User: The target is deoxyribose-phosphate aldolase from a Verrucomicrobiota bacterium.

Target sequence: MPYTPEAPLGSYIDHTNLRPNATAGDIEKLCTEAIEHQLFAVCLNGCWVQHAWNHLADTDISIATVVGFPLGASDSDSKRYETEVAVDNGANEIDMVMNLGGFIEGDHRYIVREIRDIIEGARRWAGESIIETGYFSDEQIVTA

Starting nanobody, numbered sequentially along the chain: EVQLVESGGGLVQAGGSLRLSCVASGITRRSILMAWYRQPPGNERDWVATILNGLTNAADSVKGRFTVSRDNAKNTLYLQMNSLEPEDTATYYCWDLYYDIWGQGTLVTVSS

Predicted starting complex, target first:
């Protein structure tokens, strides 16, 4: 079994669908169950973030998604872009899979830069969405 | 507001041990990455050790001698420093990547 970090995902186990074969119906069921049981969050792949948002936007339920999942070995700029798209589509939380090889080799600067880029991408909406007083409500300022 | 407060520094003889603590307060989200840095007198701040979701790593110069750990229940980061050498003399700082904040530092002096 390849090494795969699973630690932060434990808090979402009952409300997570990260299967590559998940369908819209599976996601709708996940969201319906989260509403029914008043859960804190759902966790799903990035392609389902917008779909989940359509079901959960009027609720207090957070939408978490993964970035660089499952291997963590994609380019750090790709992970940043993935994050920005997810936030734009309604994600409230980003669970990035780190570059394990870089961490093992002690490339501390690379690992810190990668995580910082994800944090900045997750806050892009609040920091990059030039808040023009005449065009946006406070509800359009969404940050983690 | 989030604050980091280091403690545990002091004077120790070469070969000795110290355990540094960094207590975090005001945290609303679990820190993903925390690290220890040190600033030797007259020098730049250098990375010492990192904890990331339970995984740890340390700079080559301290690997095997220094161990970073975290007690999430107490919101406390630790640095266990063994086999201290005079070159380990520095002010040690705790850092949280998510909040981008530093503690005030705790001085460690290793005498020969």
């Amino acid at each position: 079994m390849p090494y795969t970090p699973e630690a932060p995902l434990g808090s979402y186990i009952d409300h997570t669908n990260l299967r590559p074969n998940a369908t819209a119906g599976d996601i709708e069921k996940l969201c319906t169950e989260a509403i029914e049981h008043q859960l804190f969050a759902v966790c799903l792949n990035g392609c389902w973030v917008q779909h989940a948002w359509n079901h959960l936007a009027d609720t207090d339920i957070s939408i978490a998604t993964v970035v660089g999942f499952p291997l963590g070995a994609s380019d750090s700029d790709s992970k940043r872009y993935e994050t920005e798209v997810a936030v734009d589509n309604g994600a409230n939380e980003i669970d990035m899979v780190m570059n394990l090889g870089g961490f093992i080799e002690g490339d501390h600067r690379y690992i810190v830069r990668e995580i910082r880029d994800i944090i900045e991408g997750a806050r892009r909406w609040a920091g990059e969405s030039i808040i023009e007083t005449g065009y946006f409500s406070d509800e359009q300022i969404v940050t983690a | 507001e989030v604050q980091l407060v280091e403690s545990g520094g002091g004077l120790v003889q070469a070969g000795g041990s110290l355990r540094l603590s960094c207590v975090a307060s005001g945290i609303t989200r679990r820190s993903i990455l925390m690290a220890w840095y040190r600033q030797p007198p007259g020098n730049e701040r250098d990375w010492v050790a990192t904890i990331l979701n339970g995984l740890t790593n340390a700079a080559d110069s301290v690997k095997g001698r220094f161990t970073v750990s975290r007690d999430n229940a107490k919101n406390t980061l630790y640095l266990q420093m063994n086999s201290l050498e005079p070159e380990d003399t520095a002010t040690y700082y705790c850092w949280d990547l998510y909040y981008d904040i530093w503690g005030q530092g705790t001085l460690v002096t290793v005498s020969s």

Reply: All structures and effects on binding described here are computed predictions, not laboratory measurements.

User: What does the binder edit N53→G do?

Reply: It scores below the starting design, which remains the parent, meaning the best design so far. N53 in CDR2 has no steady contact with the target, yet with glycine there the binder cannot be placed confidently. Contacts do not explain this, though glycine may make the loop too flexible.

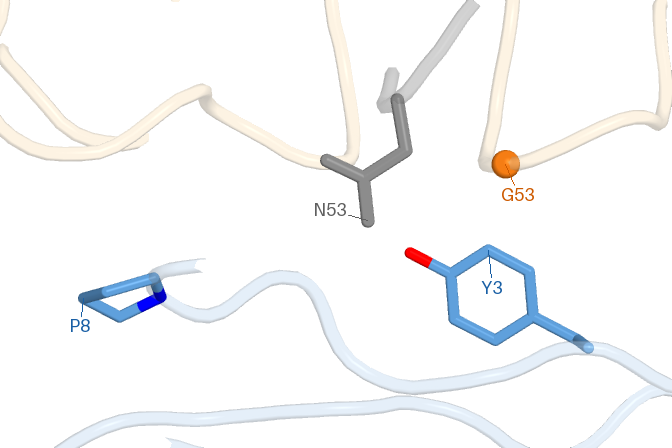
N53→G is shown with the old side chain in gray, the new residue in orange and target residues Y3 and P8 in blue. These views use one predicted model apiece and draw its polar contacts as dashes; the text goes by what most predictions agree on, which may be fewer bonds.

User: How about L97→V/Y98→L in CDR3?

Reply: The pair is predicted to destabilize the complex. In the parent, L97 rests against the target's V112 and I115, while Y98 lies against its I119 and R123 and hydrogen-bonds to that arginine. The variant has no reliable pose. Valine shortens one side chain and leucine removes the other's ring and hydroxyl, so either could be responsible.

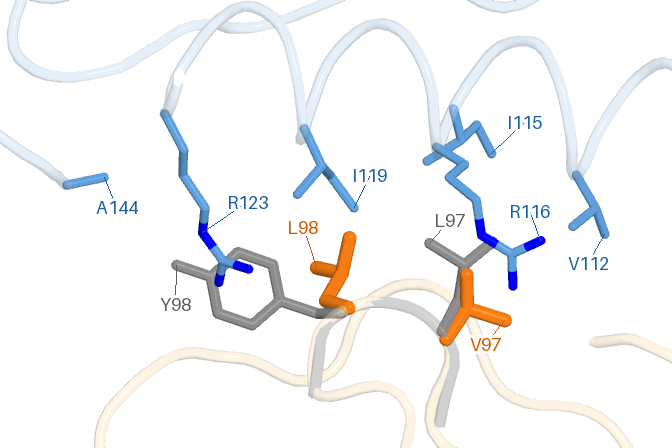
L97→V/Y98→L is overlaid on the parent's pose beside target V112, I115, I119 and R123.

User: What happens with L55→T?

Reply: This trial scores far below the parent. L55 in CDR2 sits against the target's M98 and F103, two hydrophobic side chains that suit leucine. With threonine, no convincing binding arrangement emerges. Being shorter and partly polar, it probably covers that patch poorly.

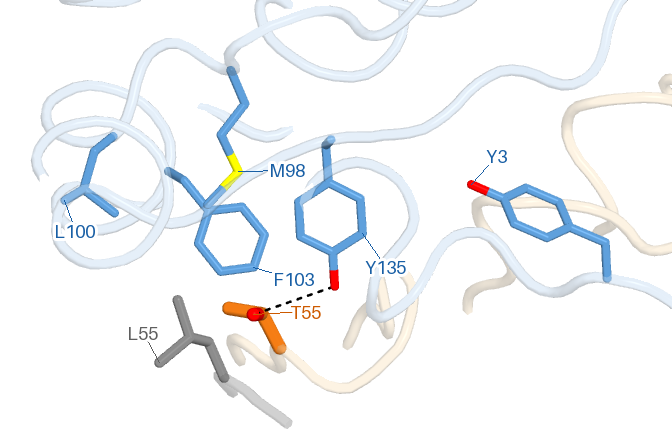
L55→T appears with target residues including M98, L100, F103 and Y135.

User: And L33→I in CDR1?

Reply: It is predicted to destabilize the complex greatly. L33 only grazes the target's I111, V112 and I115, but the isoleucine variant has no dependable pose. Such light contacts hardly account for so large an effect. Moving the branch point next to the backbone may disturb the loop or its neighbors.

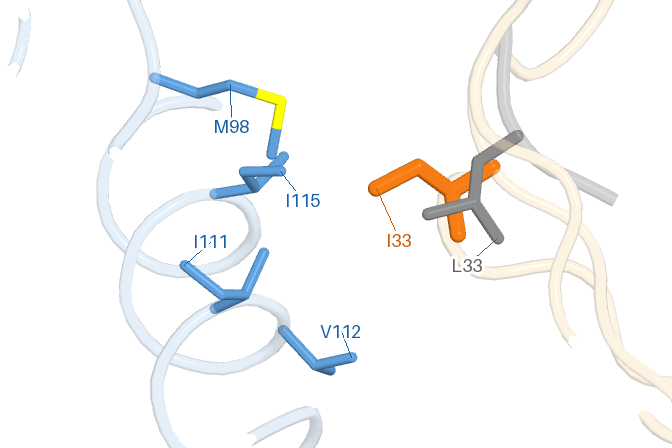
L33→I is shown near target M98, I111, V112 and I115.

User: What does N57→S do in CDR2?

Reply: It scores above the parent and is carried forward. Like asparagine, serine touches the target's F103 and hydrogen-bonds to its backbone. The gains come elsewhere: binder I32 now meets target I119, and framework W47 meets target G106. A smaller polar side chain may let the surfaces settle closer while keeping the hydrogen bond.

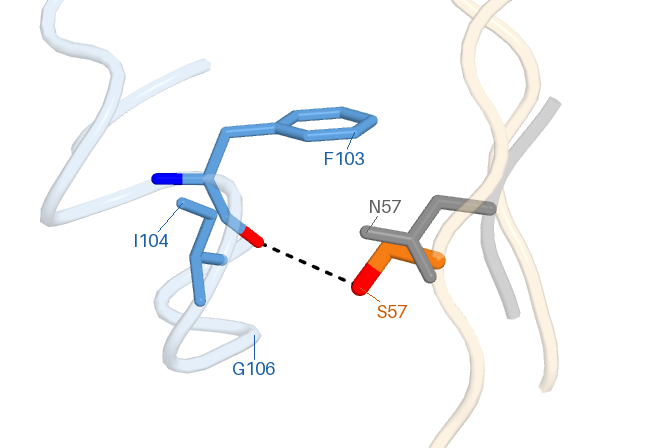
N57→S is drawn beside target F103, I104 and G106.

User: How does N53→G fare on this new parent?

Reply: It again scores below the parent. Here N53 hydrogen-bonds to the backbone of target T133, and the glycine variant cannot be positioned with confidence. Losing that bond may contribute, but the edit was also unfavorable without it, so an effect on loop shape fits both trials better.

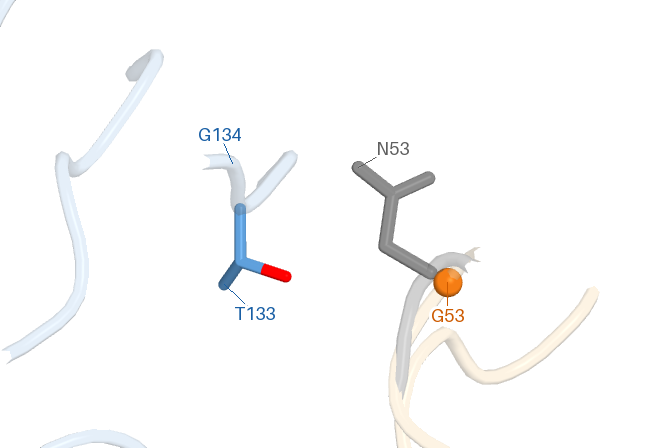
N53→G is overlaid on the parent's pose near target T133 and G134.

User: What about T50→V/L55→I, both in CDR2?

Reply: Together they are predicted to destabilize the complex severely. T50 touches and hydrogen-bonds to target H108, while L55 contacts target M98, F103 and Y135. No trustworthy pose is found for the variant. Valine is about the size of threonine but lacks the hydroxyl for hydrogen bonding, and isoleucine reshapes a hydrophobic contact. The trial cannot separate these effects.

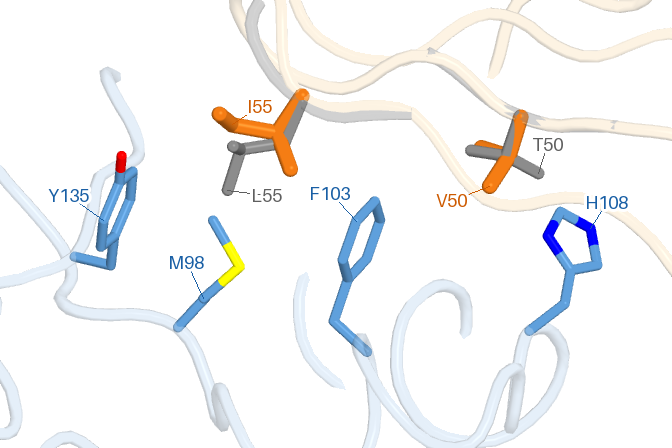
T50→V/L55→I is laid onto the parent's pose with target M98, F103, H108 and Y135.

User: And L55→I/L97→Q?

Reply: That variant scores far below the parent. L55 normally covers the target patch around F103, and L97 in CDR3 lies along the target helix at V112, I115 and R116. The new contacts are unknown because the pose is uncertain. Glutamine's polar amide plausibly suits that largely nonpolar stretch poorly, although isoleucine may share the blame.

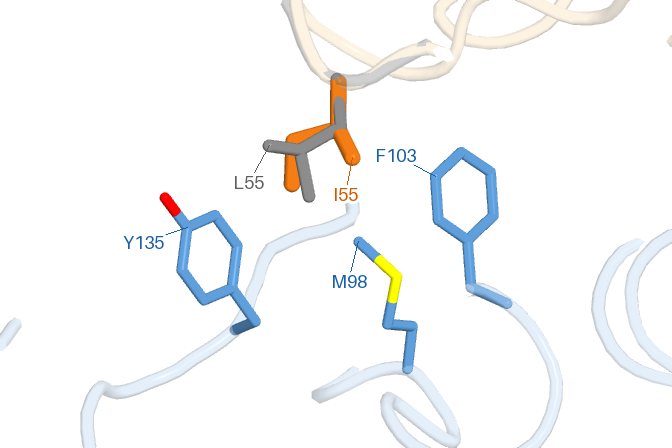
L55→I is superimposed on the parent's pose beside target M98, F103 and Y135.

User: What comes of L52→I?

Reply: This edit is predicted to stabilize the complex, and it joins N57→S in the parent. L52 in CDR2 touches target M98, F103 and I115. Isoleucine keeps the first two and trades I115 for target Y135, to which its backbone also hydrogen-bonds. Binder L55 meanwhile loses contact with M98. A side chain that branches close to the backbone may fit this spot better.

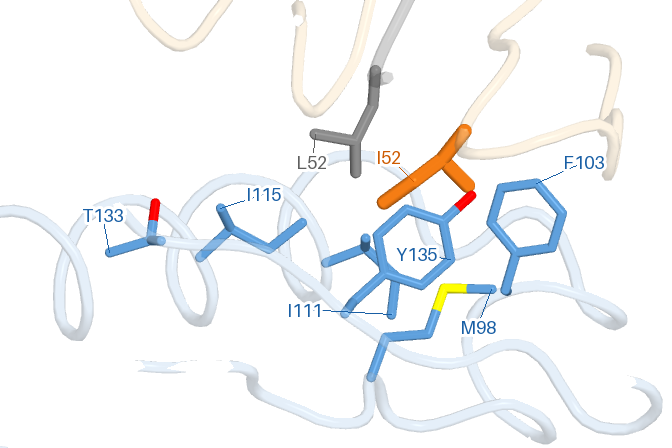
L52→I is shown among target residues including M98, F103, I115 and Y135.

User: How does R29→N/I52→V compare?

Reply: It scores above the parent, so both edits are kept. R29 in CDR1 only brushes target residues S129 through E132, and asparagine makes no lasting contact. V52 retains the packing against target M98 and F103 but gives up the contact and hydrogen bond with Y135, which therefore seem dispensable. Valine shares isoleucine's early branch, but the contacts do not explain the gain, and neither edit can take sole credit.

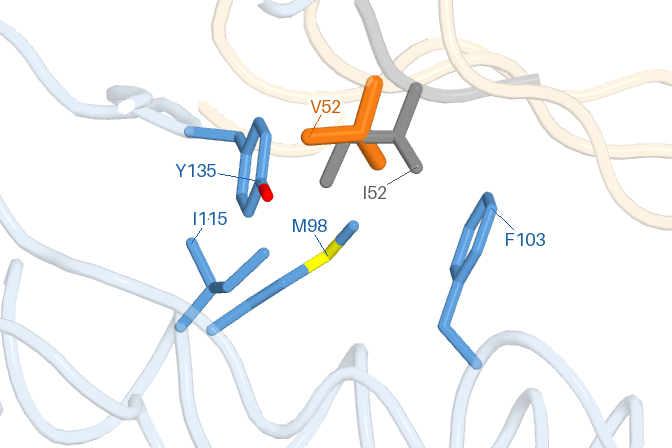
I52→V appears with target M98, F103, I115 and Y135.

User: What is the effect of L97→Y?

Reply: Tyrosine is predicted to destabilize the complex sharply. Leucine fits against target V112, I115 and R116, whereas the variant finds no clear placement. The larger, rigid ring with its polar tip is probably hard to accommodate between CDR3 and this helix.

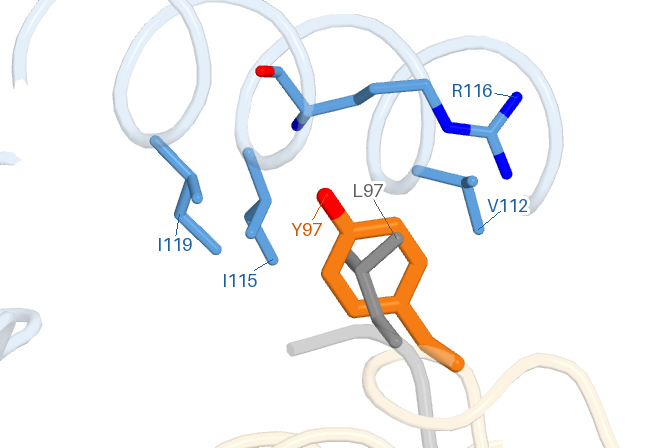
L97→Y is drawn with target V112, I115, R116 and I119.

User: What about R30→P/L33→F in CDR1?

Reply: The pair scores below the parent. Proline removes R30's salt bridge to target E132 and makes no steady contact of its own. F33 keeps leucine's contacts with target V112 and I115 and adds H108 and I111. The binder shifts, however: its D100 gains packing and a salt bridge with target R116, while its I32 leaves target I115 and I119, and its Y98 also leaves I119. The bulky ring may displace the binder, or proline may distort the loop while costing a charge pair.

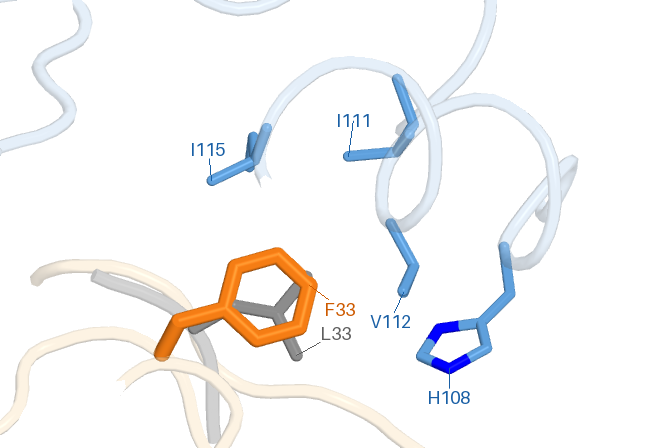
L33→F is shown beside target H108, I111, V112 and I115.

User: And N53→L/Y98→L?

Reply: This trial scores far below the parent. N53 in CDR2 just skims target Y135, and Y98 in CDR3 leans on target I119 and R123. With both leucines, the pose is unresolved. The glycine trials suggest that N53 supports its loop, but either edit could contribute here.

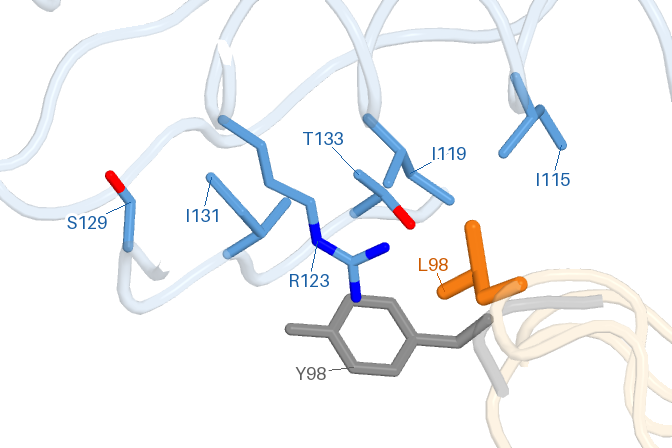
Y98→L is overlaid on the parent's pose with target residues including I115, I119 and R123.

User: What does L55→I do alone?

Reply: It is predicted to destabilize the complex. Leucine contacts target M98 and F103 in this parent, while isoleucine keeps F103 and exchanges M98 for Y135. Binder I32 also picks up target I131. Isoleucine and threonine both branch next to the backbone, so position 55 seems to prefer leucine's shape as well as its hydrophobicity.

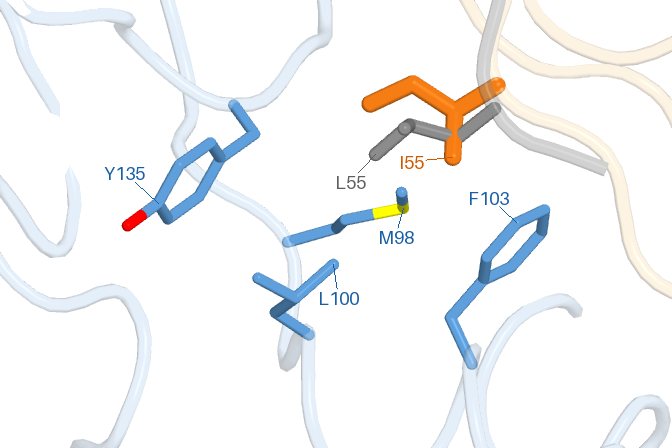
L55→I appears beside target M98, L100, F103 and Y135.

User: How about the neighboring edit, G54→N?

Reply: It scores about level with the parent and is not adopted. Neither glycine nor asparagine at this CDR2 position holds a contact with the target, which may be why the added side chain is tolerated.

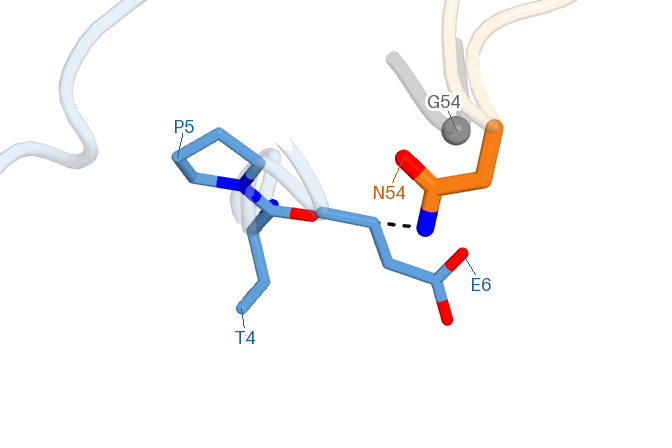
G54→N is shown with target T4, P5 and E6.

User: What happens with L55→I/S57→N?

Reply: The combination scores below the parent. I55 again swaps target M98 for Y135. N57 keeps serine's interactions with target F103 and adds a hydrogen bond to the backbone of I104, but binder W47 loses target G106. That contact first appeared with serine, supporting the idea that a small residue lets the framework approach. Since L55→I is unfavorable alone, asparagine's share is uncertain.

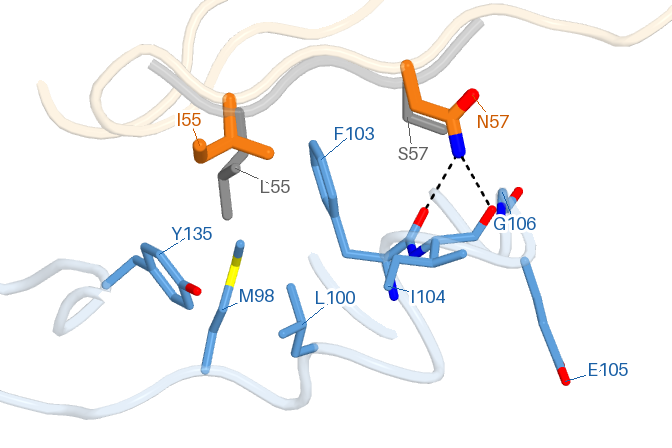
L55→I/S57→N is drawn with target residues including M98, F103, I104, G106 and Y135.

User: What does Y98→G do in CDR3?

Reply: The predicted stability of the complex is about unchanged, and the parent keeps tyrosine. Glycine gives up the ring's contacts with target I119 and R123. Nearby, target R116 loses its contact with binder L97 and forms a salt bridge with binder D100. That charge pair may compensate, or the tyrosine may contribute less than its contacts suggest.

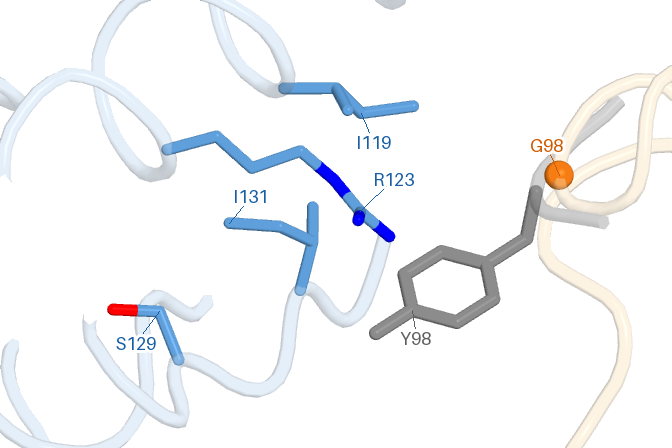
Y98→G appears with target I119, R123, S129 and I131.

User: And V52→A/S57→F in CDR2?

Reply: These edits are predicted to destabilize the complex. Where valine sits against target M98 and F103, alanine scarcely reaches M98. F57 spreads over target F103, G106, H108 and I111, but serine's hydrogen bond to the F103 backbone is gone, as is binder W47's contact with G106. A gap at 52, crowding at 57 or the missing bond could each outweigh the added packing.

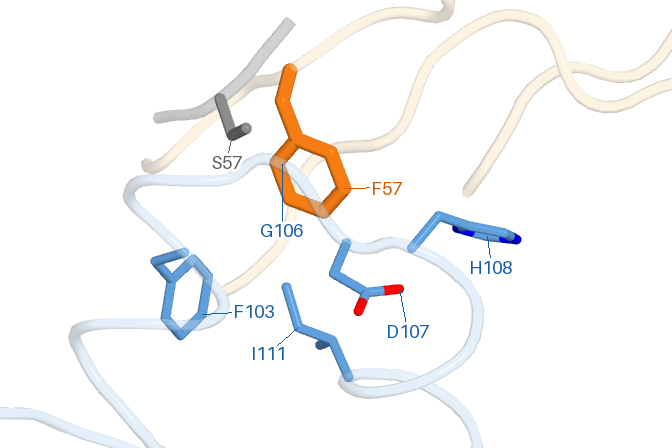
S57→F is shown with target residues including F103, G106, H108 and I111.

User: Which design is best overall?

Reply: The one carrying R29→N/L52→V/N57→S, with position 52 reached by way of isoleucine. It scores far above the starting design, and its interface is predicted with moderate confidence.

Final sequence: EVQLVESGGGLVQAGGSLRLSCVASGITNRSILMAWYRQPPGNERDWVATIVNGLTSAADSVKGRFTVSRDNAKNTLYLQMNSLEPEDTATYYCWDLYYDIWGQGTLVTVSS

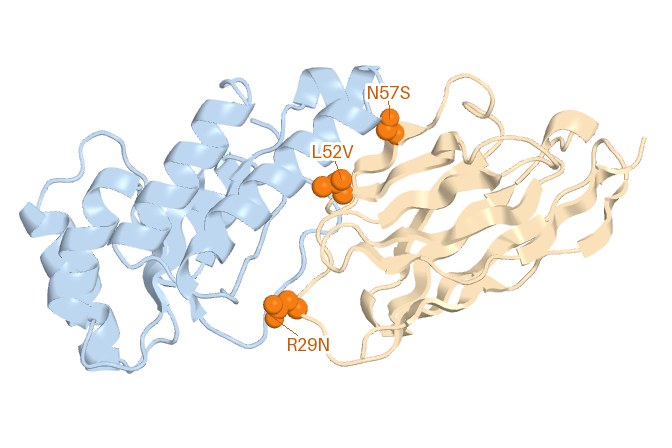
The whole final complex is shown with the target in pale blue, the binder in pale orange and the side chains of R29→N/L52→V/N57→S as orange spheres.

User: What does this target want from a binder?

Reply: The predictions favor closely fitted aliphatic side chains on two hydrophobic areas. The target's M98 and F103 are covered by binder V52 and L55. Isoleucine or valine suits position 52, whereas 55 prefers leucine. The target helix bearing V112, I115 and I119 is met by binder I32, L33, W95, L97 and Y98, with leucine the best residue tried at 33 and 97.

Polar contacts border these areas. A small hydrogen-bonding serine is favored at binder position 57, against the backbone of target F103. Binder Y37, W47 and T50 all hydrogen-bond to target H108, and binder R30 pairs with target E132, although no trial isolates these contributions.

On the binder, the predictions favor keeping N53 despite its sparse contacts, and they tolerate asparagine at 54 or glycine at 98. They argue against isoleucine at 33, threonine or isoleucine at 55, and tyrosine at 97. Phenylalanine at 33 or 57 and alanine at 52 also look unfavorable, though only from paired edits. Overall, the predictions appear to reward the right shape at each position more than added bulk or extra contacts.